The chemical problem at this site on 5-carboxymethyl-2-hydroxymuconate Delta-isomerase from Vogesella is one of mixed character. Its mostly helical surface sets nonpolar side chains among polar and charged ones, and a binder must repay the cost of any water it strips away.

Target sequence: MPHLYLEYSDNLAGFDAATALQQANLALEASGQFSEIDIKSRASMVSCYQVGTARDPQRAFIHARLAILEGRSEAVQQTLAQLVLDALLVHCPADPAQDVQVSCEIQQIARASYAKQHRHGQP

Starting minibinder, 76 residues: SEEHERFYEAALPFAKALFKKLREGGEDLEGGDVPLNAAIYRFYRDLFVAAGMSIVRAEEFAARLMREARKWLRSQ

The two are predicted to dock like this:
């Protein structure tokens, strides 16, 4: 834990999702909340989406969900969400023709329903 | 660039001194105070941008600075 899930509309020309994930991971590491190696992130480009009802091809979104174990305060959760959001905003393409919404939410995972094992690689 | 590495190397001792002072004051720099750690990261990221680094470079150097300052502090 944690897991970062990034989804974005496929109309964001020039969005480098790999760089955005790396920079989000760096910000999460800098928070001191996680062991660096435990931060796992992935991105999915979504080809079937709609923003609102206008069917405007210039409307776009980037949405992140950060899954973390329960037990952190609301202030900590808000800080973590903002760190991820800031990384995404910085790396969001700046096309003035587009109306882009960028968001991050925290998903708390119950300890009773979570299991993990780390199989360490050999040197 | 050489200029960015020199600026980073000049900034690192001040970050180490800050971390030492904060720990002496009772602050938890190993993740107990997330708003504090986030604020330090953002401050140095913005400092590196002001020094002329791209935002990508500044983020990388700020995260590196946090990592190196924490590692040094553990050895104190």
């Amino acid at each position: 834990m944690p897991h970062l899930y990034l989804e974005y509309s496929d109309n964001l020309a020039g969005f480098d999702a790999a760089t955005a994930l790396q920079q989000a991971n760096l910000a999460l590491e800098a928070s001191g909340q996680f062991s660096e190696i435990d931060i796992k992130s992935r991105a999915s480009m979504v080809s079937c989406y709609q923003v609102g009802t206008a069917r405007d091809p210039q409307r776009a979104f980037i949405h992140a969900r950060l899954a973390i174990l329960e037990g952190r305060s609301e202030a900590v959760q808000q800080t973590l969400a903002q760190l991820v959001l800031d990384a995404l905003l910085v790396h969001c393409p700046a096309d003035p023709a587009q109306d882009v919404q960028v968001s991050c939410e925290i998903q708390q995972i119950a300890r009773a329903s979570y299991a993990k094992q780390h199989r360490h690689g050999q040197p | 660039s050489e200029e960015h590495e020199r600026f980073y190397e000049a900034a690192l001792p001040f970050a180490k001194a800050l971390f030492k002072k904060l720990r002496e004051g009772g602050e938890d720099l190993e993740g107990g105070d997330v708003p504090l750690n986030a604020a330090i990261y953002r401050f140095y990221r913005d400092l590196f941008v002001a020094a002329g680094m791209s935002i990508v470079r500044a983020e990388e150097f700020a995260a590196r600075l946090m990592r190196e300052a924490r590692k040094w502090l553990r050895s104190q």

All structures and binding effects here are predicted by computation, and none is measured. Each step makes one or two swaps in the binder and is compared with the template, the best design so far.

## Step 1: Positions 41 and 56

Binder Tyr41 rests on target Ala27 and Ala30, while binder Val56 grazes target Thr19, Gln23 and His91. What follows from swapping tyrosine 41 to phenylalanine and valine 56 to glutamate?

Prediction: The pair is deleterious. No reliable pose emerges, and the two effects cannot be separated here.

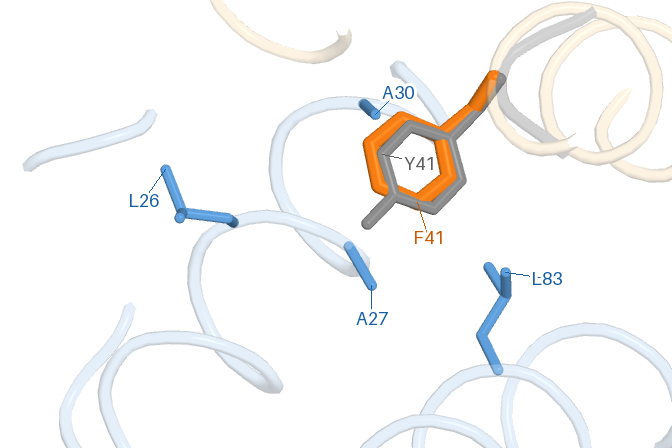
Tyrosine 41 (gray) to phenylalanine (orange), with target Leu26, Ala27, Ala30 and Leu83 in blue. These views use one predicted model apiece and draw its polar contacts as dashes; the text goes by what most predictions agree on, which may be fewer bonds.

## Step 2: Position 41

What does tyrosine 41 to phenylalanine do alone, where binder helix 2 covers target Ala27 and Ala30?

Prediction: It is predicted to be deleterious. The hydroxyl may matter in this template, but the pose is too uncertain to show why.

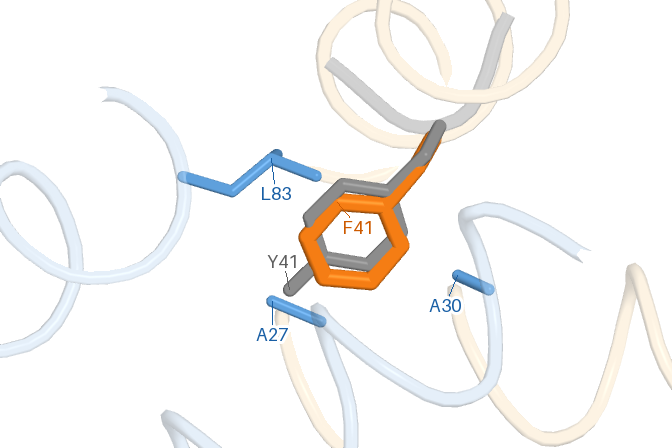
Tyrosine 41 to phenylalanine, beside target Ala27, Ala30 and Leu83.

## Step 3: Positions 34 and 56

Binder Val34, in helix 2, sits against target Gln33, Val76 and Thr79. How does valine 34 to alanine fare alongside the more peripheral valine 56 to glutamate?

Prediction: The combination is strongly deleterious and leaves the binder's placement unresolved. Lost nonpolar packing is one possible cause.

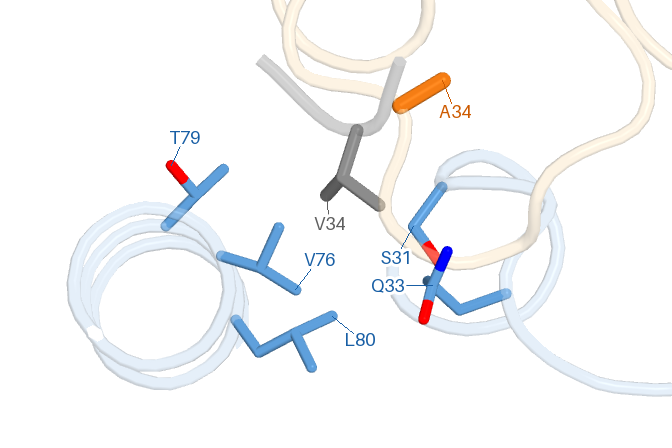
Valine 34 to alanine, laid onto the template's pose near target Gln33, Val76 and Thr79.

## Step 4: Position 56

From helix 3, binder Val56 only brushes target Thr19, Gln23 and His91. What about valine 56 to glutamate by itself?

Prediction: A deleterious effect is expected. With no dependable pose, contacts cannot explain it.

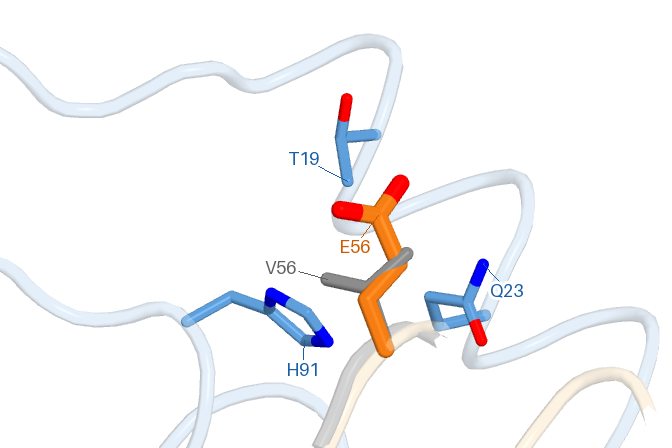
Valine 56 to glutamate, with target Thr19, Gln23 and His91.

## Step 5: Positions 31 and 37

The backbone of binder loop residue Gly31 hydrogen-bonds to target Gln33, and binder Asn37, in helix 2, touches target Ser31. What comes of glycine 31 to threonine plus asparagine 37 to glutamine?

Prediction: Together they are deleterious, and the pose is uncertain. Threonine may restrict the loop, or the longer amide may fit poorly.

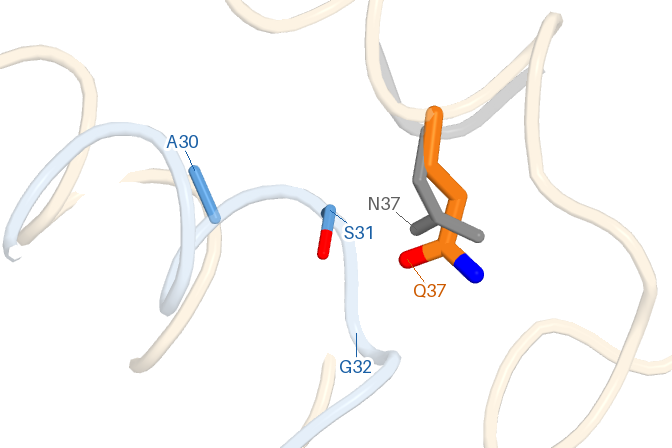
Asparagine 37 to glutamine, near target Ala30, Ser31 and Gly32.

## Step 6: Position 34

How does valine 34 to alanine fare alone, at the contact with target Gln33, Val76 and Thr79?

Prediction: This swap is strongly deleterious by itself, with no trustworthy pose. The starting template seems to depend on valine's extra bulk.

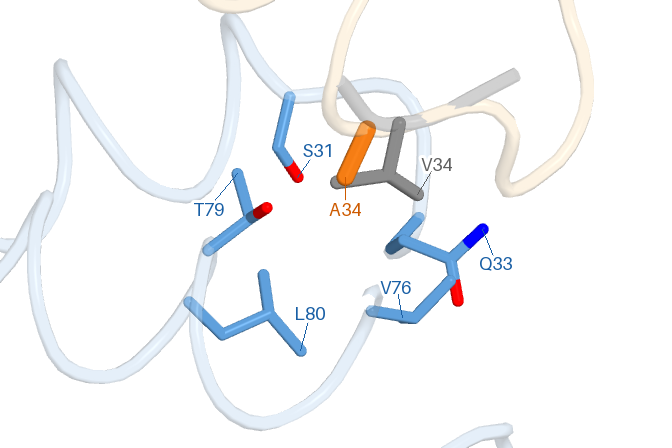
Valine 34 to alanine, overlaid on the template's pose by target Gln33, Val76 and Thr79.

## Step 7: Positions 37 and 60

Binder Asn37 meets target Ser31, and binder Glu60, in helix 3, skims target Gln22's neighbor Gln23 as well as Leu26. What do asparagine 37 to leucine and glutamate 60 to glutamine do?

Prediction: They are strongly deleterious, leaving no reliable pose. Leucine may cover polar target backbone without offering a hydrogen bond, though neither swap is isolated.

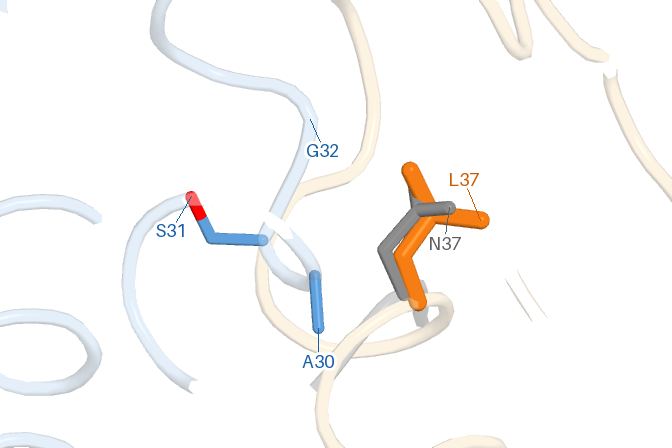
Asparagine 37 to leucine, placed on the template's pose near target Ala30, Ser31 and Gly32.

## Step 8: Positions 10 and 59

Binder Ala10, in helix 1, has no lasting target contact. Binder Glu59, in helix 3, touches target Gln23 and hydrogen-bonds to His91. What follows from alanine 10 to lysine and glutamate 59 to tyrosine?

Prediction: The pair is predicted to be beneficial, and both swaps enter the template. Binder Tyr59 lies against target Gln23 and Val90, while Lys10 stays out of the interface. Binder Tyr41 gains target Leu83, and Gly31 shifts its hydrogen bond from target Gln33 to the Gly32 backbone. An aromatic ring covering nonpolar surface is the likelier cause, although lysine may contribute.

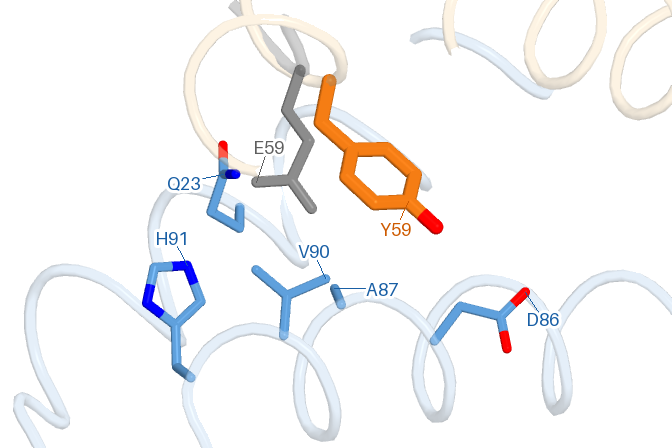
Glutamate 59 to tyrosine, among target Gln23, Ala87, Val90 and His91.

## Step 9: Positions 56 and 59

Binder Val56 now leans on target His91, and Tyr59 on target Gln23 and Val90. What about valine 56 to glutamate with tyrosine 59 to glutamine?

Prediction: The effect is deleterious. Neither new residue keeps a steady contact, the binder shifts, and its Tyr41 leaves target Ala27. Removing the ring may release this end of helix 3.

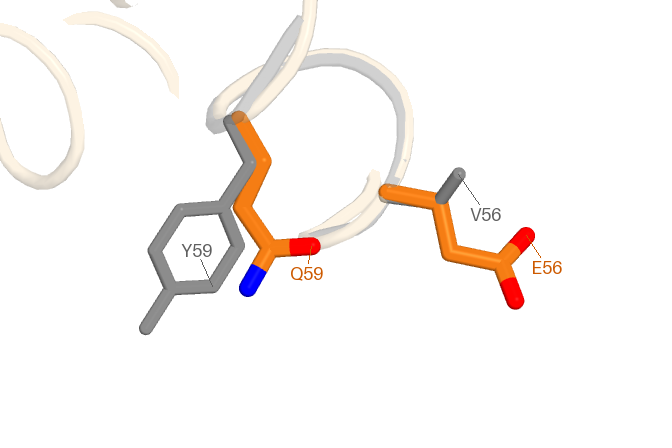
Tyrosine 59 to glutamine and valine 56 to glutamate, with the old binder laid onto the new pose.

## Step 10: Position 56

With binder Tyr59 retained, what does valine 56 to glutamate do at the contact with target His91?

Prediction: Here it is beneficial and is carried forward. Binder Glu56 still touches target His91, and binder Asn37 gains a hydrogen bond to the target Ser31 backbone. The same swap is deleterious in step 4, so glutamate may help only once Tyr59 holds the helix in place. The comparison also traces step 9's setback to replacing tyrosine.

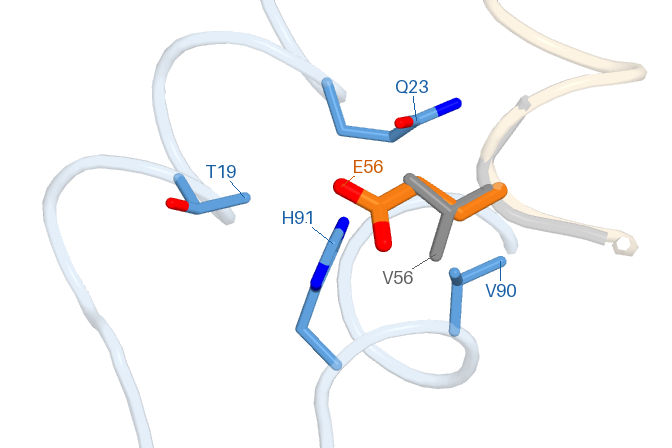
Valine 56 to glutamate, near target Thr19, Gln23, Val90 and His91.

## Step 11: Positions 30 and 38

Binder loop residue Glu30 grazes target Gly32, and binder Ala38, in helix 2, sits on target Leu83. How do glutamate 30 to threonine and alanine 38 to aspartate fare?

Prediction: They are strongly deleterious, and no clear pose results. Burying a carboxylate against leucine is a plausible cause, though aspartate is not tested alone.

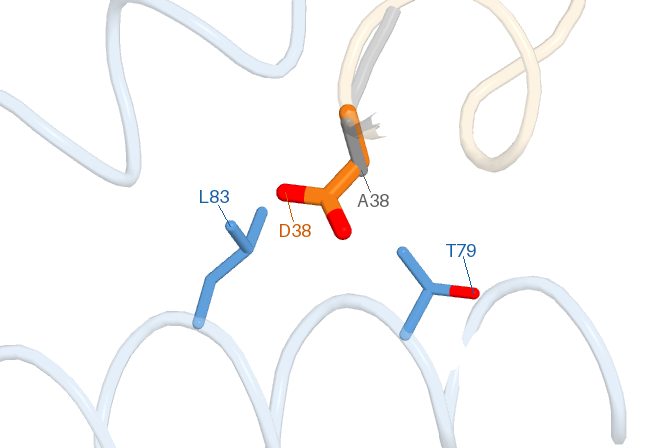
Alanine 38 to aspartate, laid onto the template's pose by target Thr79 and Leu83.

## Step 12: Position 41

Binder Tyr41 now covers target Ala27, Ala30 and Leu83. What does tyrosine 41 to phenylalanine do in this template?

Prediction: The swap is beneficial and is kept. Phe41 retains the target alanines but not Leu83. Binder Tyr59 gains target Ala87, while binder Glu60 hydrogen-bonds to target Gln22 and rests on Leu26. Binder Gly31 and Asn37 lose their hydrogen bonds to the target backbone, and Val34 loses target Leu80. Given step 2, the gain probably reflects a resettling available to this template, more than any general penalty on the hydroxyl.

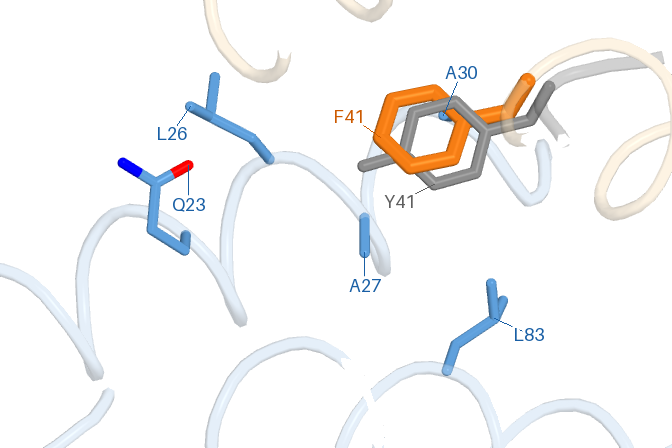
Tyrosine 41 to phenylalanine, among target Leu26, Ala27, Ala30 and Leu83.

## Step 13: Position 30

Binder Glu30 scarcely reaches target Gly32. What comes of glutamate 30 to serine?

Prediction: The change is neutral, so the template stands. Serine makes the same faint contact, suggesting that the charge matters little.

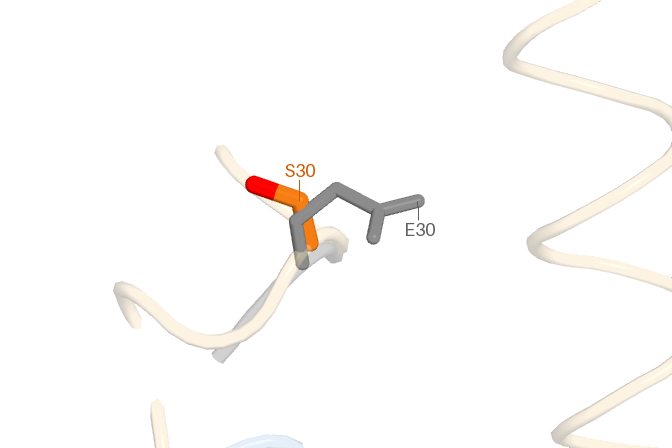
Glutamate 30 to serine, with no target residue close enough to draw.

## Step 14: Positions 42 and 59

Binder Arg42, in helix 2, starts out salt-bridged to target Asp86 but now only brushes it and Leu83. Binder Tyr59 contacts target Gln23 and Ala87. What about arginine 42 to leucine with tyrosine 59 to glutamine?

Prediction: A strongly deleterious effect is expected. Leu42 just reaches target Asp86, and Gln59 hydrogen-bonds to target Gln23. Binder Phe41 gains target Leu83, but Glu60 loses its bond to target Gln22. As in step 9, glutamine seems a poor substitute for the ring.

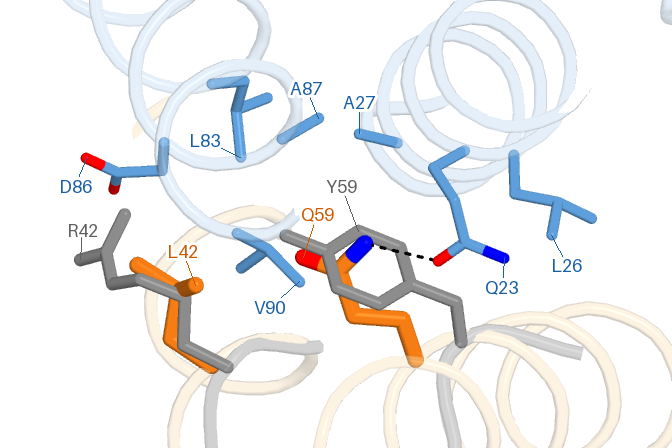
Tyrosine 59 to glutamine and arginine 42 to leucine, with target Gln23, Leu83, Asp86 and Ala87.

## Step 15: Position 56

Binder Glu56 lies against target His91. How does glutamate 56 to serine fare?

Prediction: It is predicted to be neutral, and glutamate stays. Serine hydrogen-bonds to target Gln23 instead, apparently an even trade.

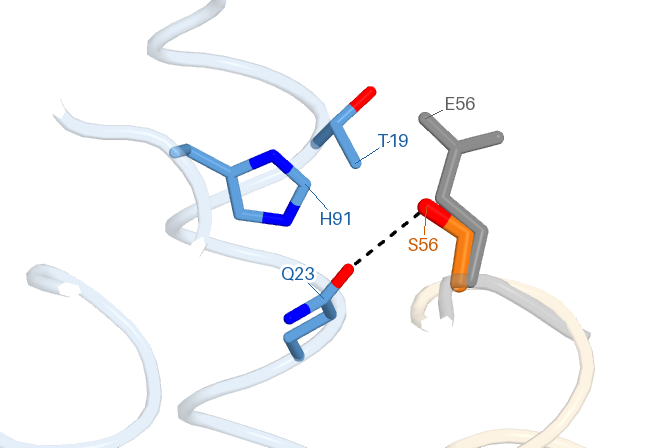
Glutamate 56 to serine, beside target Thr19, Gln23 and His91.

## Step 16: Positions 34 and 42

Binder Val34 meets target Gln33, Val76 and Thr79, while binder Arg42 skims target Leu83 and Asp86. What follows from valine 34 to alanine and arginine 42 to leucine?

Prediction: The pair is beneficial and joins the template. Ala34 keeps valine's partners, and Leu42 settles on target Leu83. Binder Asn37 regains its bond to the target Ser31 backbone, and binder Arg70 packs against target Ala30. Nonpolar contact between the leucines may supply the gain, with alanine perhaps allowing helix 2 to adjust. Neither swap earns sole credit, and step 6 shows that alanine's effect depends on its surroundings.

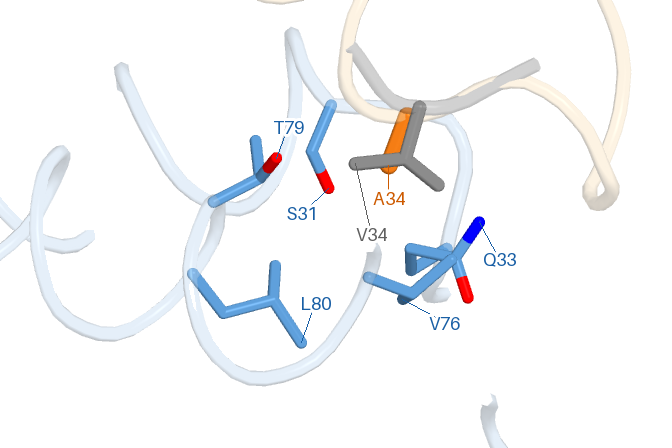
Valine 34 to alanine, among target Gln33, Val76, Thr79 and Leu80.

## Step 17: Position 9

Binder Glu9, in helix 1, has no persistent target contact. What does glutamate 9 to arginine do?

Prediction: The charge reversal is neutral and is not kept, probably because arginine also stays clear of the target.

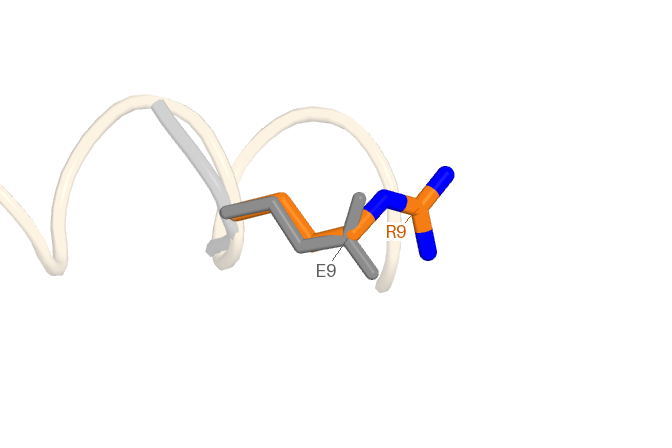
Glutamate 9 to arginine, with no target residue in drawing range.

## Step 18: Position 72

Binder Trp72, in helix 3, makes no steady contact with the target. What about tryptophan 72 to phenylalanine?

Prediction: A neutral result leaves tryptophan in place. The smaller ring likewise lacks a target partner, which may explain the indifference.

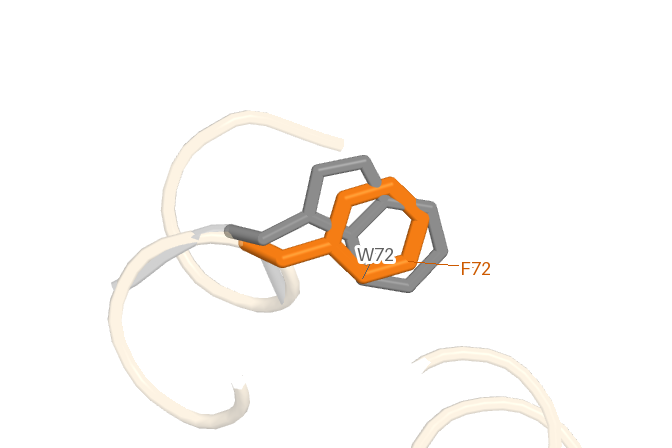
Tryptophan 72 to phenylalanine, with no target residue near enough to show.

## Step 19: Position 30

How does glutamate 30 to glutamine fare, where the binder loop grazes target Gly32?

Prediction: It is neutral, and the template is unchanged. Glutamine keeps the glancing contact, again suggesting little role for the charge.

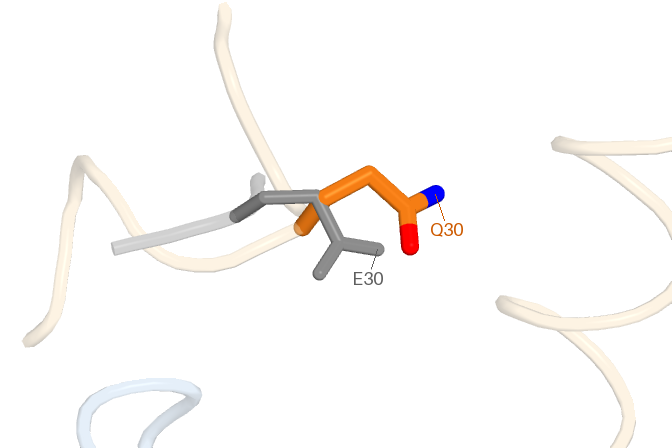
Glutamate 30 to glutamine, with no target residue close enough to appear.

## What the predictions favor

The best design is the template from step 16, predicted to be far better than the start. It carries Lys10, Ala34, Phe41, Leu42, Glu56 and Tyr59.

Final sequence: SEEHERFYEKALPFAKALFKKLREGGEDLEGGDAPLNAAIFLFYRDLFVAAGMSIERAYEFAARLMREARKWLRSQ

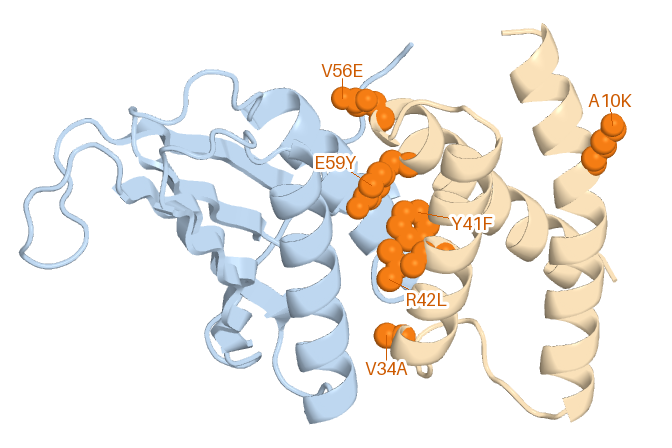
The final complex, with the target pale blue, the binder pale orange and side chains that differ from the start as orange spheres.

The predictions favor a nonpolar face on binder helix 2: compact residues at 34 and 38 against target Val76, Thr79 and Leu83, an aromatic ring at 41 over target Ala27 and Ala30, and leucine at 42 on target Leu83. On helix 3 they favor tyrosine at 59 against target Gln23 and Ala87. Binder Ile55 and Ala63, never varied, cover target Val90 and Leu26.

Polar contacts complete the modelled interface. Binder Gly31, Asn37, Glu60 and Arg70 hydrogen-bond to target Gln33, Ser31, Gln22 and Ala30 respectively, and binder Arg67 forms a salt bridge with target Glu29. Binder positions 9, 30 and 72 tolerate the single swaps tried, and serine can stand in for glutamate at 56.

The predictions disfavor glutamine at binder position 59 and, on the evidence of paired swaps only, aspartate at 38 and replacements for Gly31, Asn37 or Glu60. Ala34, Phe41 and Glu56 are each deleterious in the starting binder yet belong to the best one, so a swap is worth testing again once the interface around it changes.